Student: What is the starting design, and how does it sit on its target, a DUF6894 family protein from Phyllobacterium?

Target: MPSFRFEFHEGTKNNDITVEFIDHEAALAEAKRAAGKMLVDSAIDPAEWLIRVYNDSEELIGTIFRNDLLNG

Starting antibody Fv: VH: EVQLLESGGGLVQPGGSLRLSCAVSGITFSESYMNWVRQAPGKGLEWIGIIWSNGDTNYATWAKGRFTISRDNSKNTVYLQMNSLRAEDTAVYYCARSLTYRKVPRGIDLWGQGTLVTVSS VL: DIQMTQSPSSVSASVGDRVTITCQSSPSSPTVLLSWYQQKPGKAPKLLIYEAFSLQSGVPSRFSGSGSGTDFTLTISSLQPEDFATYYCGGYDSSLKISTFGGGTKVEIK

Folding the sequences together gives this model.
């Protein structure tokens, strides 16, 4: 299965994990699920954040902003 | 102290050529990604292109074919070769460094003071 | 190349005002990394914000950024005398490996 790098960017800090998925659509779906958990967890301290998803060639395939989930 | 110092600007006739230099100090130049950006008098910023640490380049579509970016890591210098110059190329030319994380440019965080190129009959 | 549509082209404001500047990437692309710059006459641009909302070191906290989809906003919460300048957004397209600037927004004293 191909690998994907999830870059979690909060304020000025970055944290990365690498996870395998069947394709980039599955990876983006998981990024949306993880963003949903981050939105719930950040309700106490609502700082700006985003998740970027890179494929195994380090090409950016998607970005999910906190505000995308607020539908605002 | 980080310094980006452009030089080589001046007056040139239409159809002429000019090479700009940017001397870089205070950073690890061989790992840097360097940009050229221009600004015509009273106008906005216009990105020209980037040279990556490995020497690869990418250009704005309008610049391709007339402008060439190169680097010499032994001299900590990036160059902009401009050919077939026209009046609309009159501008201040900046060299500038990309801010990076995991080899991805995230913005342009260090800028030179610029060098003026005037293309006039 | 992508286009960065910046608006308004100018704004006339007073010290203490809240100023909002917008930038939109076109065509829509999830691969654009967005930054904001301030430029004063006769000076090189200065990076204010990278990655849509992250403040560069030394930038006052009255500056903030946000993003959603292809829409990006720079906000100055309480305009100060030193903030009268021209502001640019810049977008890096990671798929094409090229950058583009918006047309700029001149913030002038009312």

Tutor: All structures and binding outcomes here are computer predictions, not measurements. Residues are numbered sequentially along each chain.

In CDR-H3, heavy-chain Tyr101 rests against target Glu7 and Asn14 and hydrogen-bonds to Asp16. Heavy-chain Arg102 and Arg106 form salt bridges with target Asp16 and Glu7, respectively. Light-chain CDR-L2 covers the target around His9, Leu50 and Arg52, while CDR-L1 and CDR-L3 meet at target Leu60. The light-chain framework reaches target Phe65, Asn67 and Asp68.

Student: What does light-chain S94T do?

Tutor: Predicted affinity falls. Ser94, in CDR-L3, lies against target Leu60. Threonine keeps that contact and adds a hydrogen bond to the leucine's backbone, but light-chain Pro30 loses its backbone hydrogen bond to target Thr63, possibly a poor trade.

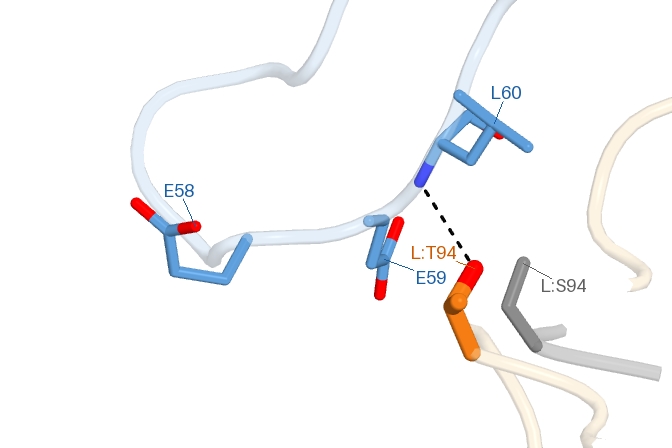
Light-chain S94T, with the old side chain gray, the new one orange, and target Glu58, Glu59 and Leu60 blue. These views use one predicted model apiece and draw its polar contacts as dashes; only those that persist from model to model count as bonds in the text.

Student: And light-chain S94F?

Tutor: This variant is expected to be a much weaker binder. It has no reliable docked arrangement, so its contacts are unknown. The ring may be too bulky where serine meets target Leu60.

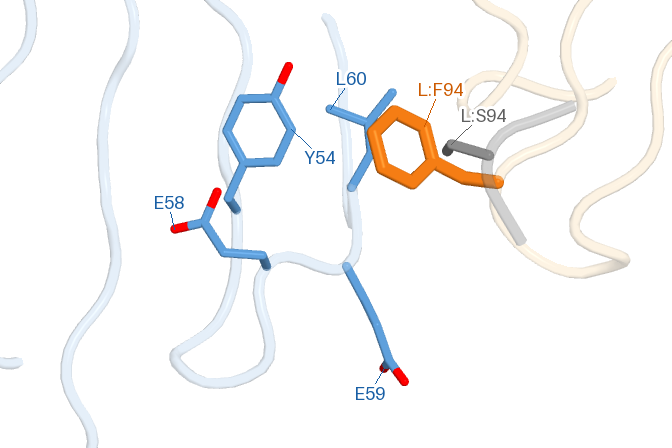
Light-chain S94F beside target Tyr54, Glu58, Glu59 and Leu60.

Student: What about light-chain E51H, in CDR-L2?

Tutor: Computed binding goes down sharply. Glu51 leans on target His9 and forms a salt bridge with target Arg52, despite the like charge of target Glu7 nearby. The variant cannot be placed with confidence, plausibly because histidine lacks the negative charge for that bridge.

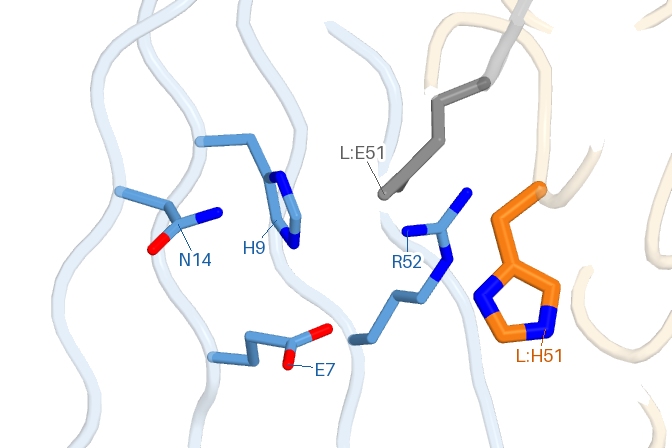
Light-chain E51H with target Glu7, His9, Asn14 and Arg52.

Student: How does light-chain A52Y fare?

Tutor: It is predicted to impair binding. Ala52, in CDR-L2, only grazes target Phe65. An aromatic ring might seem a natural partner, but the variant's placement is uncertain, suggesting too little room.

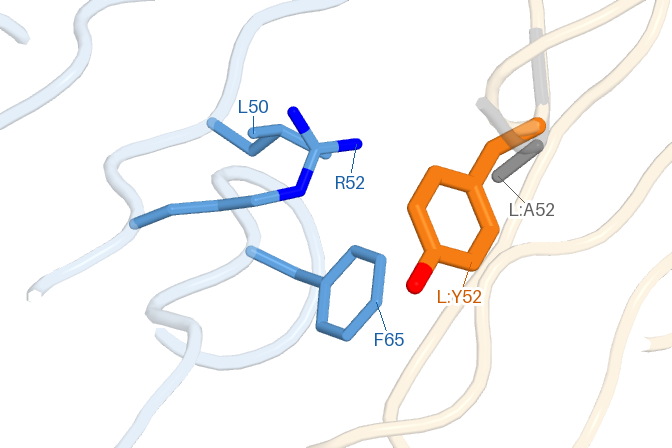
Light-chain A52Y near target Leu50, Arg52 and Phe65.

Student: What happens with light-chain E51L?

Tutor: Predicted affinity falls steeply, and no dependable complex emerges. Leucine is roughly glutamate's size but cannot form a salt bridge with target Arg52, so filling the space is apparently insufficient.

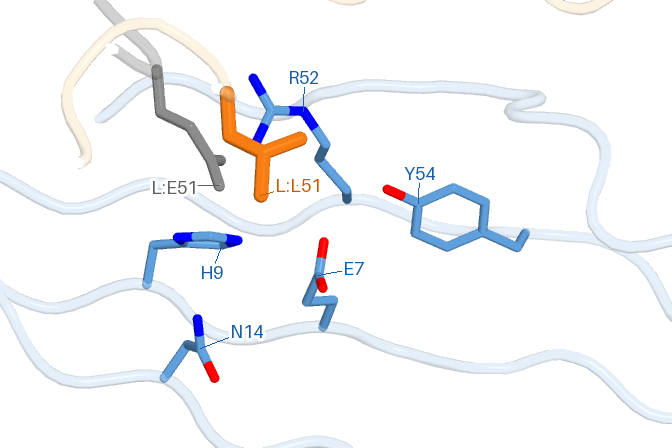
Light-chain E51L among target Glu7, His9, Asn14, Arg52 and Tyr54.

Student: And light-chain F53Y?

Tutor: The mutation is predicted to impair binding severely. Phe53, in CDR-L2, nestles among target His9, Gly11, Glu48, Trp49 and Leu50, whereas the variant has no trustworthy fit. The added hydroxyl may crowd this pocket or be buried without a hydrogen-bond partner.

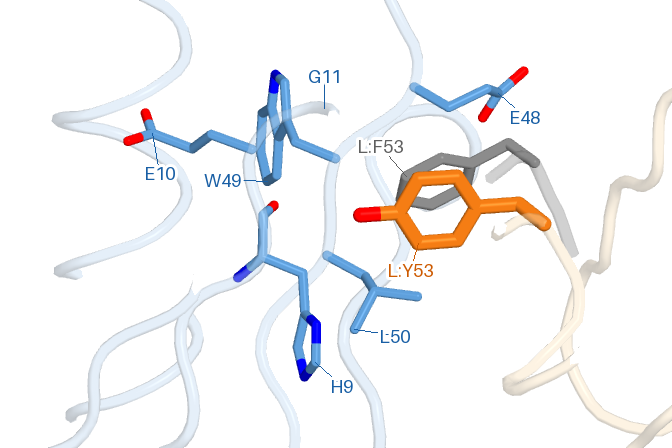
Light-chain F53Y with target His9, Gly11, Glu48, Trp49 and Leu50.

Student: What does heavy-chain R106D do?

Tutor: Computed binding goes far down. Although close to target Arg5 and Arg52, Arg106 pairs with target Glu7 and hydrogen-bonds to target Tyr54. The variant's docking is unresolved, but short, negative aspartate would probably lose both links and could repel Glu7.

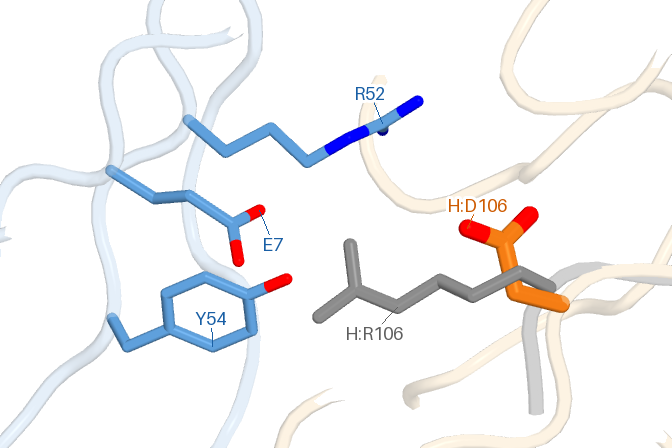
Heavy-chain R106D laid onto the parent's pose, with target Glu7, Arg52 and Tyr54.

Student: What about light-chain T31E?

Tutor: Predicted affinity rises, and this becomes the parent sequence, on which further mutations are made. Thr31, in CDR-L1, touches target Leu60. Glutamate also reaches target Gly62 and hydrogen-bonds to both the backbone and side chain of target Thr63. Its longer reach and hydrogen-bond acceptors seem to outweigh two lost bonds, from heavy-chain Arg106 to target Tyr54 and from light-chain Pro30 to target Thr63.

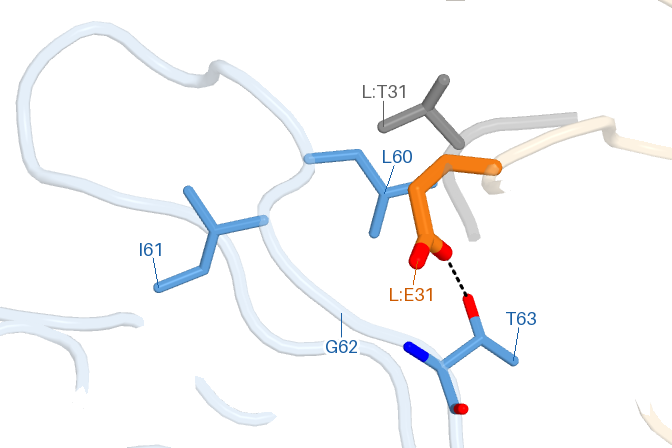
Light-chain T31E alongside target Leu60, Ile61, Gly62 and Thr63.

Student: How does light-chain S54N compare with that parent?

Tutor: It is expected to be a far weaker binder. Ser54, in CDR-L2, hydrogen-bonds to target His9 and the Gly11 backbone and rests on Thr12. Asparagine merely brushes Gly11 and Thr12, and light-chain Glu51 loses contact with target His9, though heavy-chain Arg106 regains its bond to target Tyr54. Serine's short hydroxyl probably fits this target loop better than a longer amide.

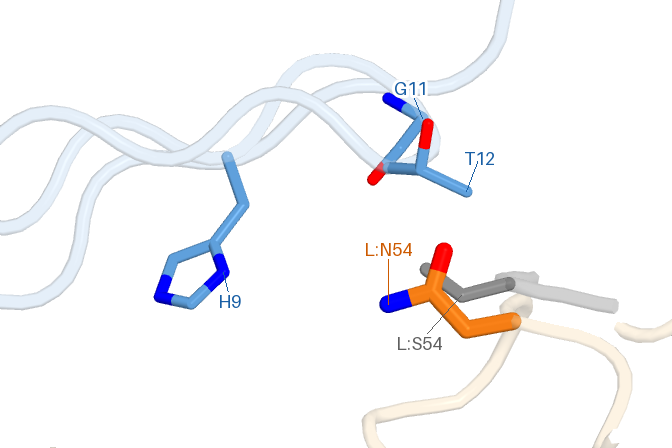
Light-chain S54N beside target His9, Gly11 and Thr12.

Student: And light-chain S54F?

Tutor: Computed binding goes down heavily, leaving no credible pose. Phenylalanine's side chain cannot supply serine's hydrogen bonds, and it may crowd the target loop.

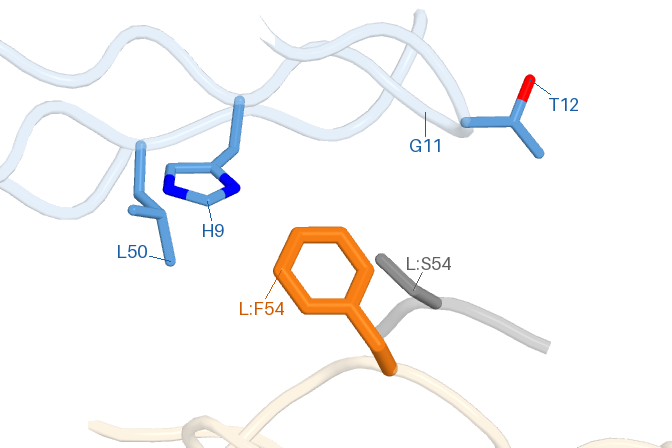
Light-chain S54F with target His9, Gly11, Thr12 and Leu50.

Student: What happens with light-chain E51Q?

Tutor: Predicted affinity falls sharply. Glutamine still touches target His9, but a backbone hydrogen bond to target Arg52 replaces the salt bridge, and light-chain Ser68 loses its packing against target Asn67. Since glutamine nearly matches glutamate in shape, the charge is probably what matters.

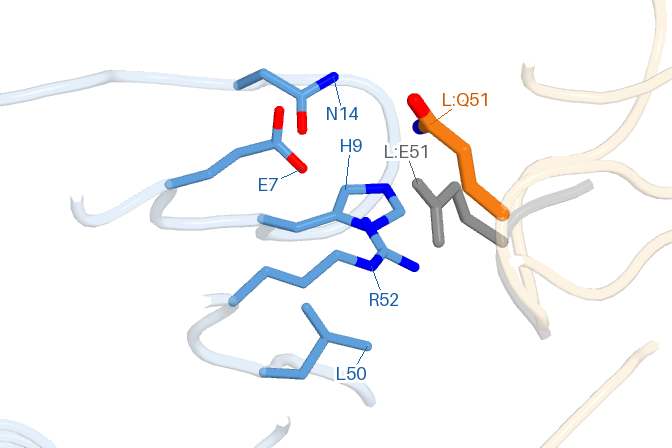
Light-chain E51Q among target Glu7, His9, Asn14, Leu50 and Arg52.

Student: How does light-chain S94D fare?

Tutor: It is predicted to improve binding and joins T31E in the parent sequence. Serine by now only skims target Leu60, whereas aspartate sits against it. Heavy-chain Tyr101 gains contact with target His9, while light-chain Ser54 loses its hydrogen bond there. Threonine also touches Leu60, in the starting background, so that contact alone is unlikely to explain the gain.

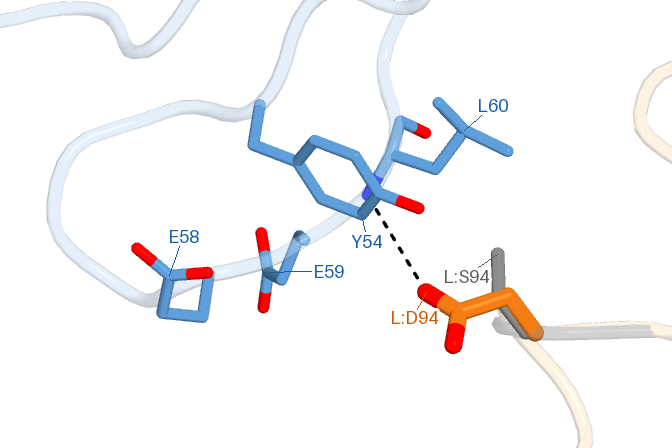
Light-chain S94D near target Tyr54, Glu58, Glu59 and Leu60.

Student: What does light-chain S54N do in this parent?

Tutor: Computed binding goes down. Serine's hydrogen bond to the target Gly11 backbone and its packing against Thr12 give way to glancing contacts with target His9, Gly11 and Thr12. The penalty is smaller than before, perhaps because this parent already lacks the His9 bond.

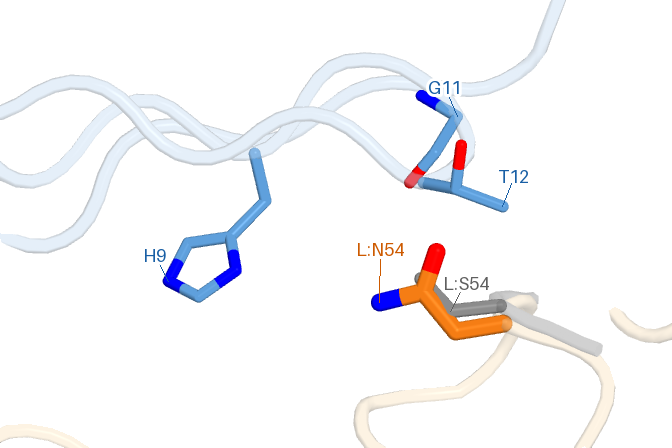
Light-chain S54N with target His9, Gly11 and Thr12.

Student: And light-chain L33I, in CDR-L1?

Tutor: Predicted affinity is essentially unchanged, so the parent sequence keeps leucine. Both isomers lie against target Arg52, suggesting that this contact tolerates either branching pattern.

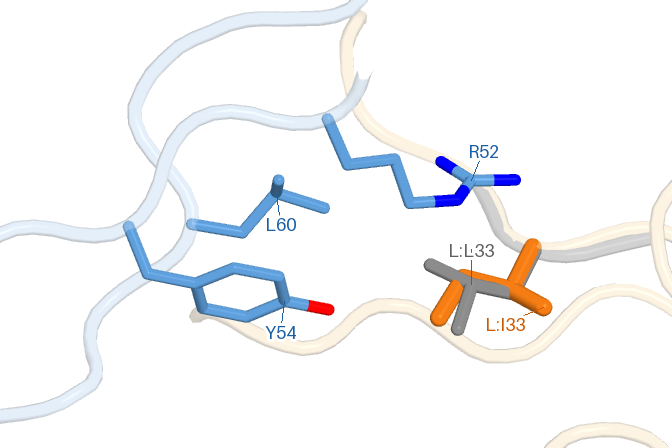
Light-chain L33I beside target Arg52, Tyr54 and Leu60.

Student: What about heavy-chain Y101G?

Tutor: A much weaker binder is expected. Tyr101 spreads across target Glu7, His9, Asn14 and Asp16 and hydrogen-bonds to Asp16. With glycine, no convincing complex is found. Removing the side chain presumably sacrifices that whole surface and may also loosen CDR-H3.

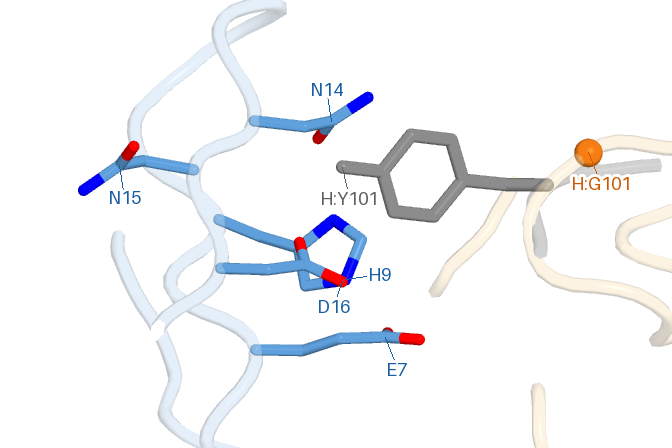
Heavy-chain Y101G laid onto the parent's pose, with target Glu7, His9, Asn14, Asn15 and Asp16.

Student: How does light-chain A52F fare?

Tutor: It is predicted to impair binding greatly. Alanine's faint contact with target Phe65 gives way to an uncertain pose, as with tyrosine. That points to ring bulk as the shared problem.

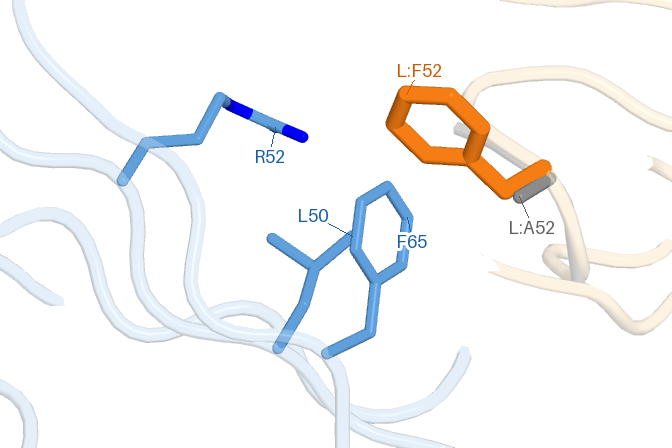
Light-chain A52F near target Leu50, Arg52 and Phe65.

Student: What does light-chain D93Y do?

Tutor: This variant is expected to be a stronger binder, and the mutation is kept. Neither residue at this CDR-L3 position touches the target consistently, although heavy-chain Val104 now settles against target Tyr54. The effect may be indirect, and the contacts do not show how it arises.

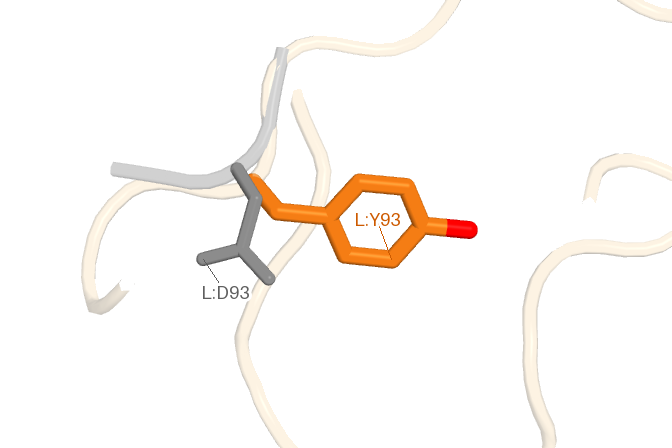
Light-chain D93Y, with no target residue close enough to draw.

Student: Which design comes out best overall?

Tutor: The one combining light-chain T31E, D93Y and S94D. Its predicted affinity is far above the starting design's, and its interface is modelled with confidence.

Final sequence: VH: EVQLLESGGGLVQPGGSLRLSCAVSGITFSESYMNWVRQAPGKGLEWIGIIWSNGDTNYATWAKGRFTISRDNSKNTVYLQMNSLRAEDTAVYYCARSLTYRKVPRGIDLWGQGTLVTVSS VL: DIQMTQSPSSVSASVGDRVTITCQSSPSSPEVLLSWYQQKPGKAPKLLIYEAFSLQSGVPSRFSGSGSGTDFTLTISSLQPEDFATYYCGGYYDSLKISTFGGGTKVEIK

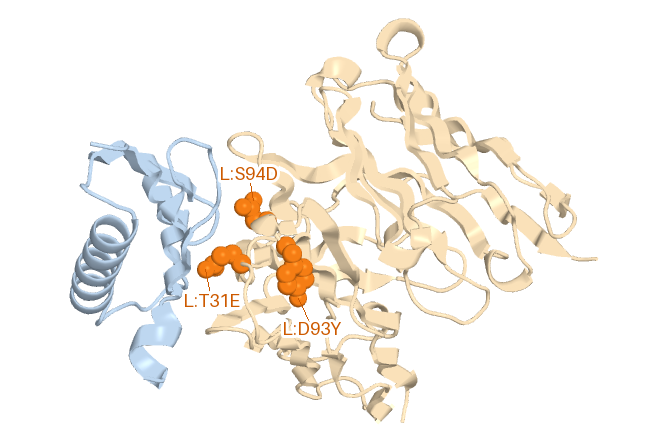
The whole final complex, with the target pale blue, the binder pale orange, and the side chains of light-chain T31E, D93Y and S94D as orange spheres.

Student: So what does this target want from a binder?

Tutor: The predictions favor matched charges: light-chain Glu51 facing target Arg52, and heavy-chain Arg106 facing target Glu7. They favor aromatic packing from heavy-chain Tyr101 and light-chain Phe53, with a small hydroxyl at light-chain Ser54 beside target Gly11. Heavy-chain Arg102 and the light-chain framework also make contacts, though no variant tests them.

Around target Leu60 and Thr63, the preferred light-chain residues are a hydrogen-bonding glutamate at 31 and aspartate at 94. Tyrosine at light-chain 93 seems to help indirectly, and light-chain 33 accepts leucine or isoleucine.

In the light chain, the predictions argue against removing the charge at 51, placing aromatic rings at 52, adding a hydroxyl at 53, enlarging 54, or using threonine or phenylalanine at 94. In the heavy chain, they disfavor stripping the side chain from 101 or reversing the charge at 106.